# Nanobody substitutions at a phage protein interface

The target was a phage protein.

Target sequence: MGLADRVLPEHIQRAGALEKQLREYMKNQKMLEQQSNRAMNNREVTAALELKELSNKQKEEAVAVEKELIEMYMQKQKKDKYIRDEEQKKVLEVANRLESLGGNPKVVEQIRKNA

Starting nanobody, numbered sequentially along the chain: QVQLVESGGGLVQAGGSLRLSCAASGRTFSNYGMGWYRQAPGKQRELVAAIFTSGLILYGDFVKGRFTISRGNAKNTVYLQMNSLSVEDTAVYYCAAIVDGSRALRGIPRGEVDYWGQGTQVTVSS

All structures and binding effects were computed, and none was tested experimentally.

## Step 1: S54Y and G101D

Applied to the starting binder, S54Y and G101D were predicted to benefit binding. In CDR2, S54 had hydrogen-bonded to target E66. The larger tyrosine instead lay against target M26, Q29, K59, A62 and V63 and hydrogen-bonded to Q29. Position 101 in CDR3 made no steady contact before or after. The added packing suggested tyrosine as the cause, although the substitutions were not separated. This variant became the template.

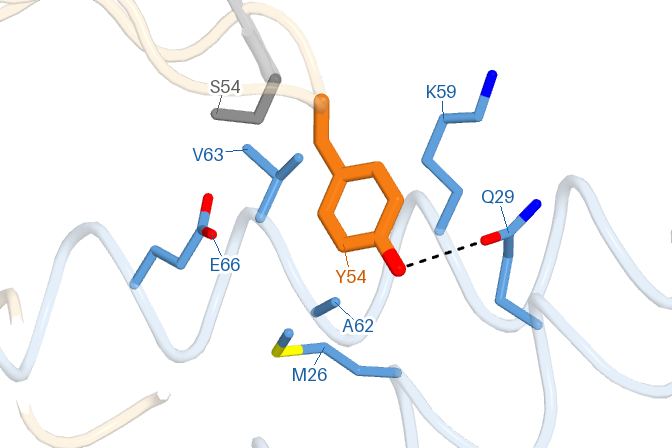
S54Y (old side chain gray, new orange) beside target M26, Q29, V63 and E66 (blue). In every panel, a dashed line is a polar contact in that particular model; only those that persist from model to model count as bonds in the text.

## Step 2: L105I and P109I

The modeled effect of L105I and P109I, both in CDR3, was favorable. I105 kept leucine's contacts with target E66, L69 and I70, but not Y73. I109, like proline, met target Y73 and M74, and added a backbone hydrogen bond to Q77. Elsewhere, binder D101 gained target M26 and a salt bridge to K30, while binder Y32 and L58 lost contacts. Isoleucine may have fitted this largely hydrophobic helix face better. Both substitutions entered the template.

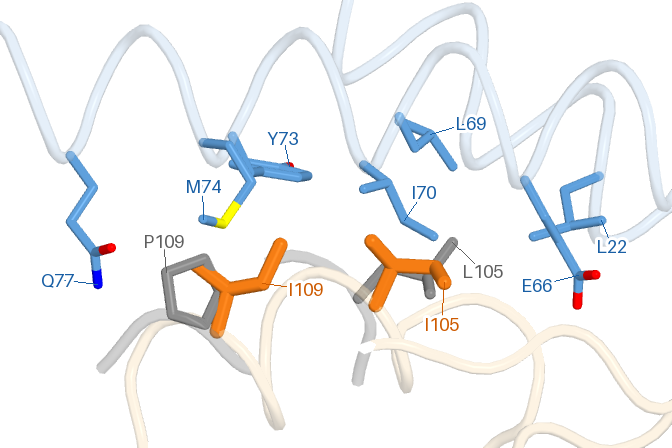
L105I and P109I with target L69, I70, Y73, M74 and Q77.

## Step 3: D101S and S102P

D101S with S102P seemed to hurt predicted binding severely. In the template, D101 had paired with target K30, and S102 had hydrogen-bonded to target R23. The variant could not be placed reliably. Proline lacks serine's hydroxyl and restricts the backbone, so it may have distorted CDR3.

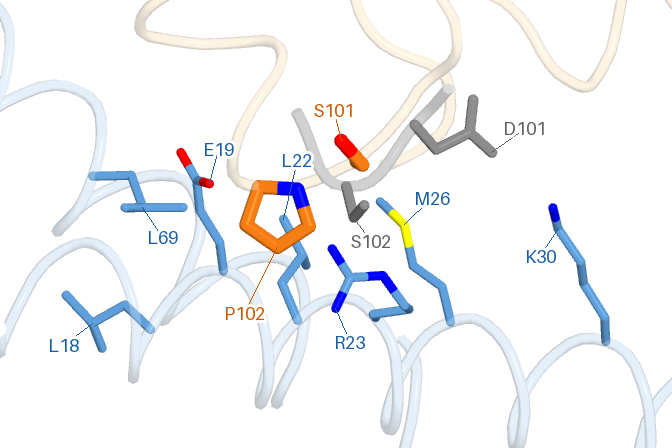
S102P and D101S laid onto the template's pose, near target L22, R23, M26 and K30.

## Step 4: Y54H and D101S

Applied to the template, Y54H and D101S were predicted to be neutral. Histidine kept a ring against target M26, K59 and V63, lost Q29 and A62, and hydrogen-bonded to E66. S101 still touched target M26 but lacked the K30 salt bridge, suggesting that this bridge was dispensable or compensated. The template was kept.

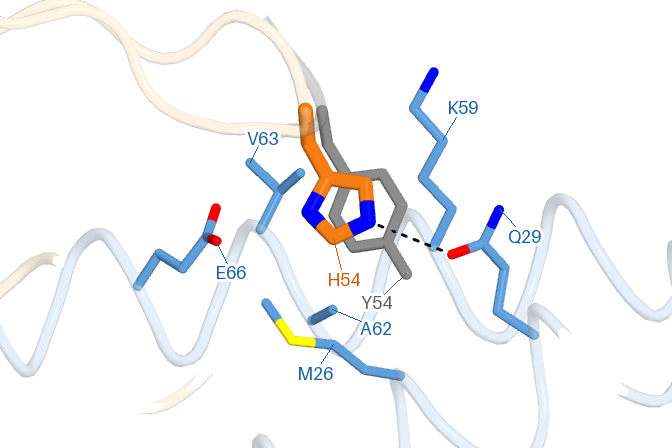
Y54H among target M26, Q29, K59, V63 and E66.

## Step 5: F52K and I105N

The computed effect of F52K and I105N was strongly detrimental. F52 in CDR2 had grazed target E66 and I70, and I105 had rested against E66, L69 and I70. No dependable binding geometry emerged. Charged and polar replacements probably suited this nonpolar patch poorly.

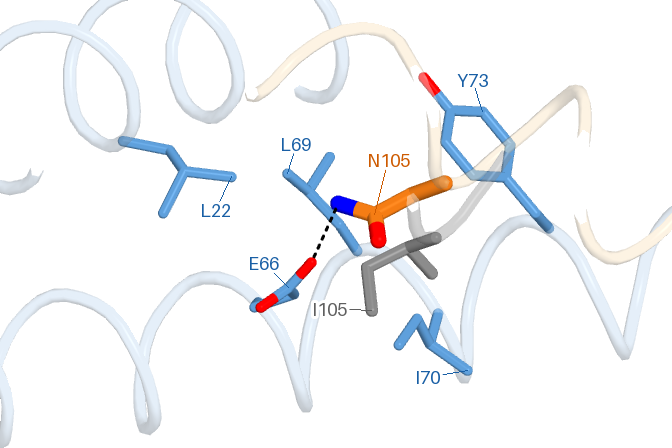
I105N beside target L22, E66, L69 and I70.

## Step 6: S102G and I105L

S102G with I105L appeared to weaken modeled binding. Glycine lost the hydrogen bond to target R23 and only brushed that helix, while leucine regained target Y73. Binder D101 lost its contacts, I109 lost its backbone hydrogen bond, and binder D100 approached the like-charged target E66. Together these changes suggested a less favorable CDR3 arrangement.

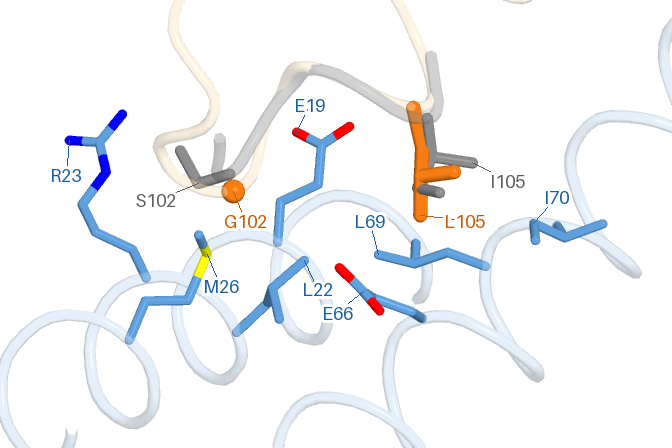
I105L and S102G with target R23, E66, L69 and I70.

## Step 7: I105Y and I109V

I105Y and I109V were predicted to be highly detrimental to binding. The isoleucines had covered the target helix from E66 to Q77, but the variant's placement was uncertain. Tyrosine may have been too bulky at 105, or valine too short at 109.

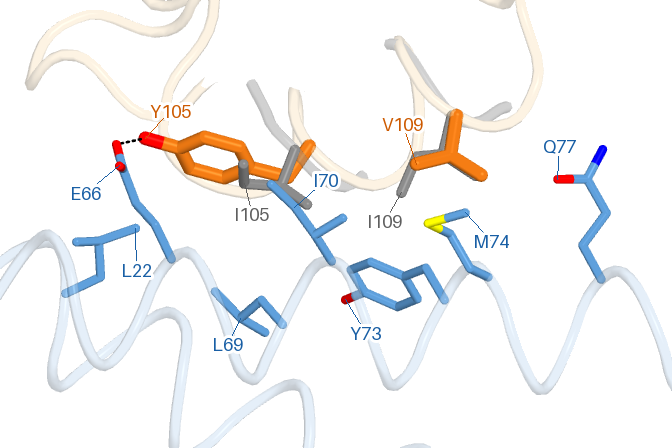
I105Y and I109V along target L69, I70, Y73 and M74.

## Step 8: Y54D and D101G

The predicted effect of Y54D and D101G was strongly unfavorable. Y54 had bridged target M26 and V63, and D101 had paired with target K30. No trustworthy complex was obtained. Aspartate at 54 removed the ring and would put a negative charge near target E66, a plausible source of repulsion.

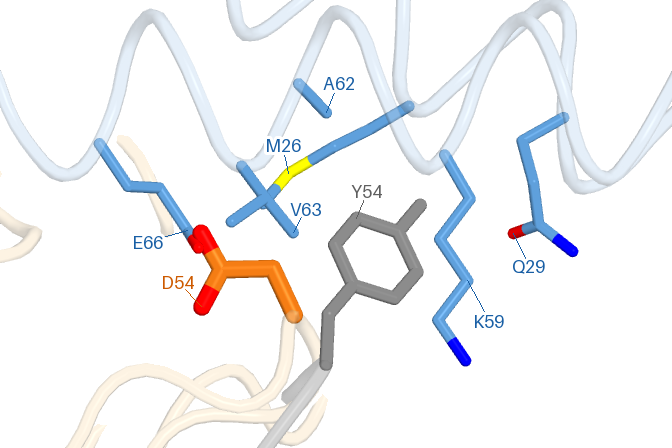
Y54D laid onto the template's pose, near target M26, V63 and E66.

## Step 9: F52H and I109Y

F52H with I109Y seemed to impair computed binding greatly. F52 had lightly touched target I70, and I109 had sat against target Y73 and M74. The new contacts could not be assigned. Greater polarity at 52 or a bulky ring at 109 could each have disturbed the fit.

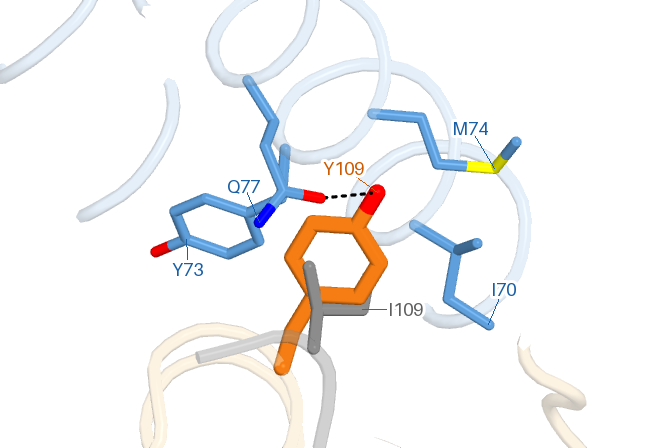
I109Y beside target I70, Y73, M74 and Q77.

## Step 10: I109K

Applied alone, I109K was predicted to be very harmful to binding. Isoleucine had supplied a nonpolar surface for target Y73 and M74, and the lysine variant found no reliable position. This single substitution implicated 109 directly, probably because burying a charge there was costly.

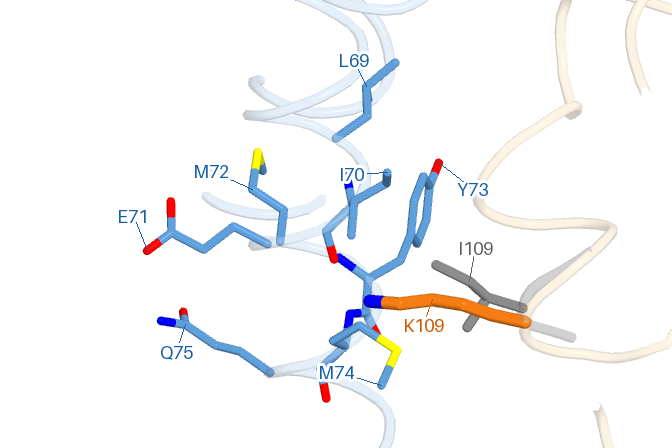
I109K laid onto the template's pose, near target I70, Y73 and M74.

## Step 11: Y54G and S102R

The modeled effect of Y54G and S102R was severely detrimental. Glycine removed the side chain that had spanned target M26 and V63, while arginine replaced a small neighbor of target R23 with a large, like-charged one. Either could explain the result, but the binding geometry was unresolved.

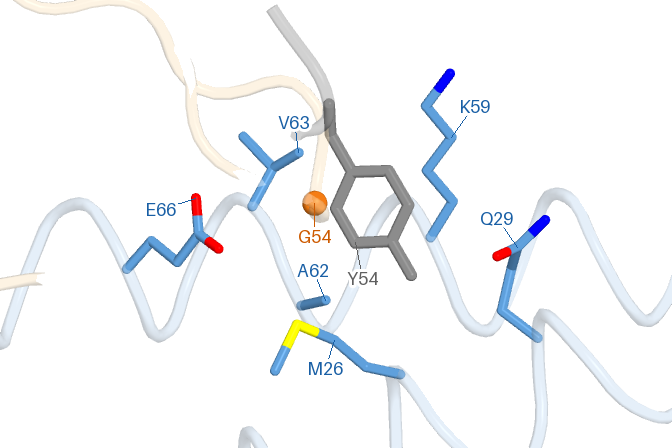
Y54G among target M26, Q29, K59, A62 and V63.

## Step 12: D101G

D101G, which restored the starting residue, seemed to help predicted binding. Glycine gave up the salt bridge to target K30 and only skimmed L22 and M26, while binder R110 gained contact with target Y73. Exposed salt bridges often contribute little, and glycine may have let CDR3 settle better. The result also pointed to Y54D as the harmful substitution in step 8. This variant became the template.

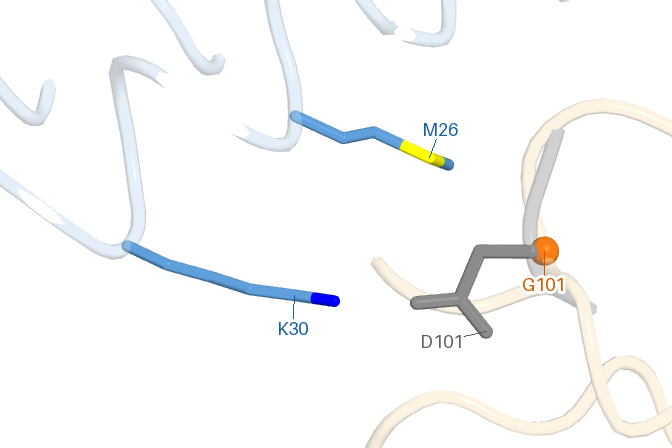
D101G beside target M26 and K30.

## Step 13: L56F

In CDR2, L56F was predicted to be detrimental to binding. Leucine had contacted target E66, K67 and I70, whereas phenylalanine kept only K67 and I70. The larger, flat ring apparently matched this surface less well than a branched chain.

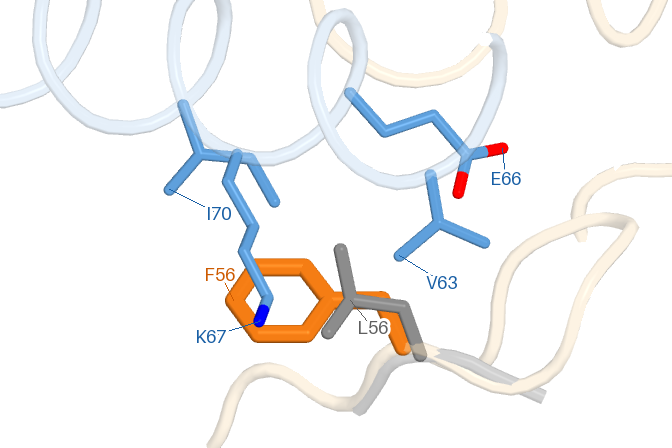
L56F with target V63, E66, K67 and I70.

## Step 14: S102P and I105L

The computed effect of S102P and I105L was strongly adverse. S102 had lain against target L22 and R23, and I105 against target E66, L69 and I70. The variant had no well-defined placement. Proline at 102 had also accompanied the large loss in step 3, consistent with backbone strain, though it was not isolated.

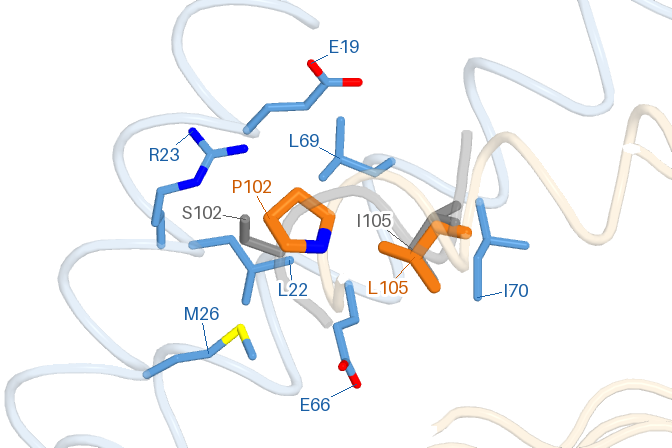
I105L and S102P near target L22, R23, L69 and I70.

## Step 15: Y54I and L58R

Y54I with L58R appeared to reduce modeled binding sharply. I54 kept much of tyrosine's packing and made a backbone hydrogen bond to target E66, but lost Q29. Framework L58 had lightly touched target I70 and M74, and arginine now leaned on M74. The contacts did not readily explain so large a loss, though a missing ring or a charge beside methionine may have contributed.

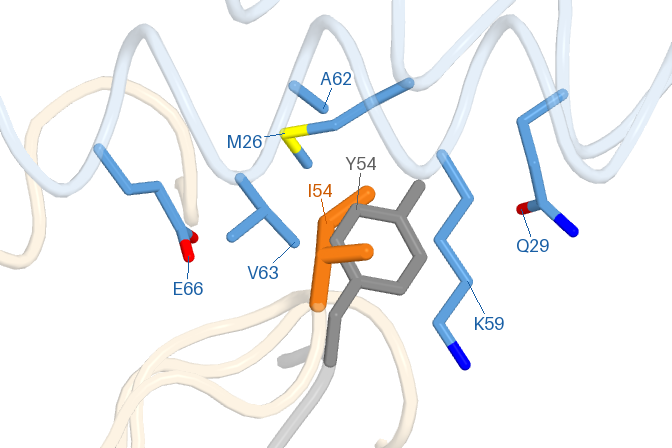
Y54I among target M26, Q29, V63 and E66.

## Step 16: I109L and R110E

Together, I109L and R110E were predicted to be neutral for binding. Leucine retained target I70, Y73 and the backbone hydrogen bond to Q77, but lost packing against M74 and Q77. E110 stayed on target Y73 and added a salt bridge to K76, and binder I105 also reached Y73. Gains and losses may have canceled. The template was unchanged.

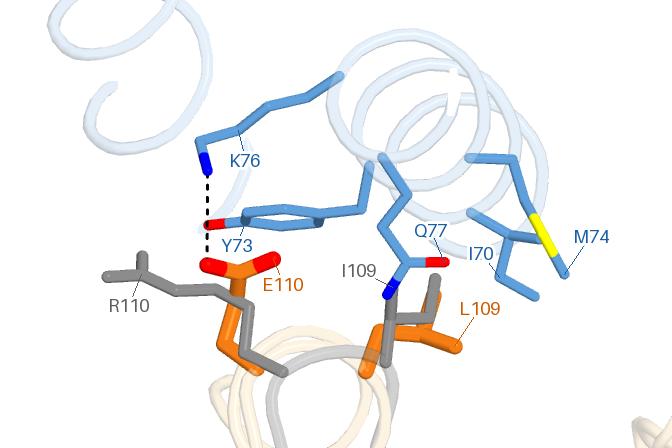
I109L and R110E with target Y73, M74, K76 and Q77.

## Step 17: Y54D and S102P

The predicted effect of Y54D and S102P was highly detrimental. Y54 had covered the target patch around M26 and V63, and S102 had touched target L22 and R23. No credible interface was modeled, consistent with the earlier variants carrying either substitution.

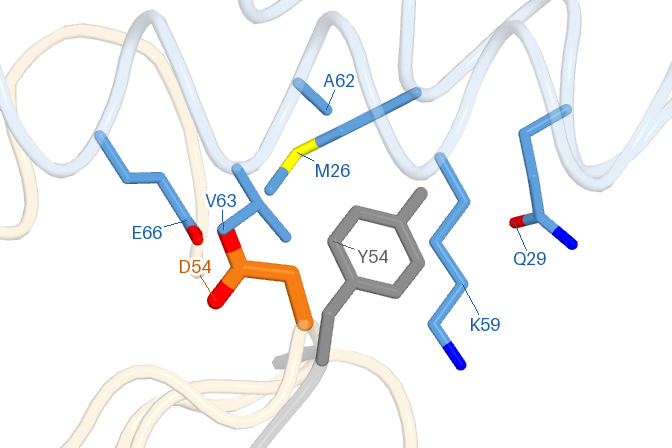
Y54D laid onto the template's pose, beside target Q29, K59 and E66.

## Step 18: G101E and I105D

G101E with I105D seemed to damage computed binding badly. G101 had made only glancing contact, whereas I105 had nestled against target E66, L69 and I70. The variant could not be positioned with confidence. Aspartate at 105 would bring charge onto a hydrophobic patch beside the acidic E66, and glutamate at 101 may also have restricted the loop.

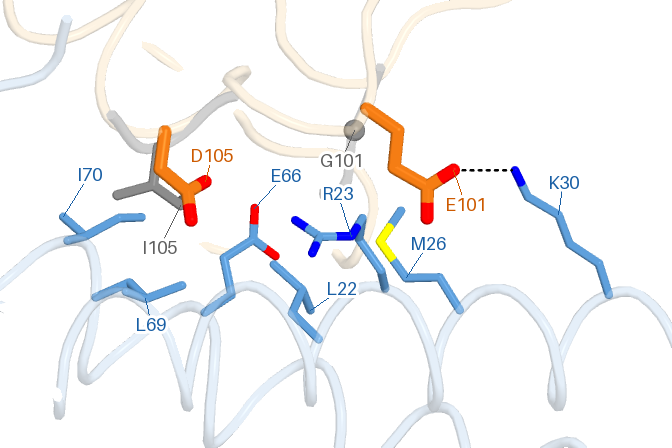
I105D and G101E near target M26, K30, E66, L69 and I70.

## The S54Y, L105I and P109I design

The step 12 template ranked highest in the series, with predicted binding far better than the start and a confidently modeled interface.

Final sequence: QVQLVESGGGLVQAGGSLRLSCAASGRTFSNYGMGWYRQAPGKQRELVAAIFTYGLILYGDFVKGRFTISRGNAKNTVYLQMNSLSVEDTAVYYCAAIVDGSRAIRGIIRGEVDYWGQGTQVTVSS

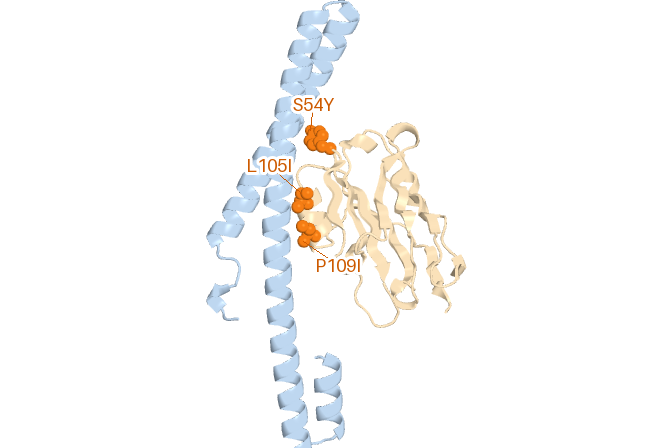
The final complex, with the target pale blue, the binder pale orange and side chains differing from the start as orange spheres.

The predictions favored shape-matched, mostly nonpolar side chains against the target's helices. In CDR2, this meant a ring at 54, with tyrosine spanning target M26 and V63 and hydrogen-bonding to Q29, supported by binder F52 and L56 on target I70. In CDR3, it meant isoleucine at 105 against target L69 and I70, and isoleucine or possibly leucine at 109 against target Y73. The loop fared best with small G101 and S102, while binder R106, never varied, formed a salt bridge to target E19.

The predictions disfavored lysine at 109, phenylalanine at 56 and aspartate at 54, and preferred glycine to aspartate at 101 despite the lost salt bridge. On the less direct evidence of paired substitutions, they also argued against proline at 102 and polar, charged or bulky residues at 105.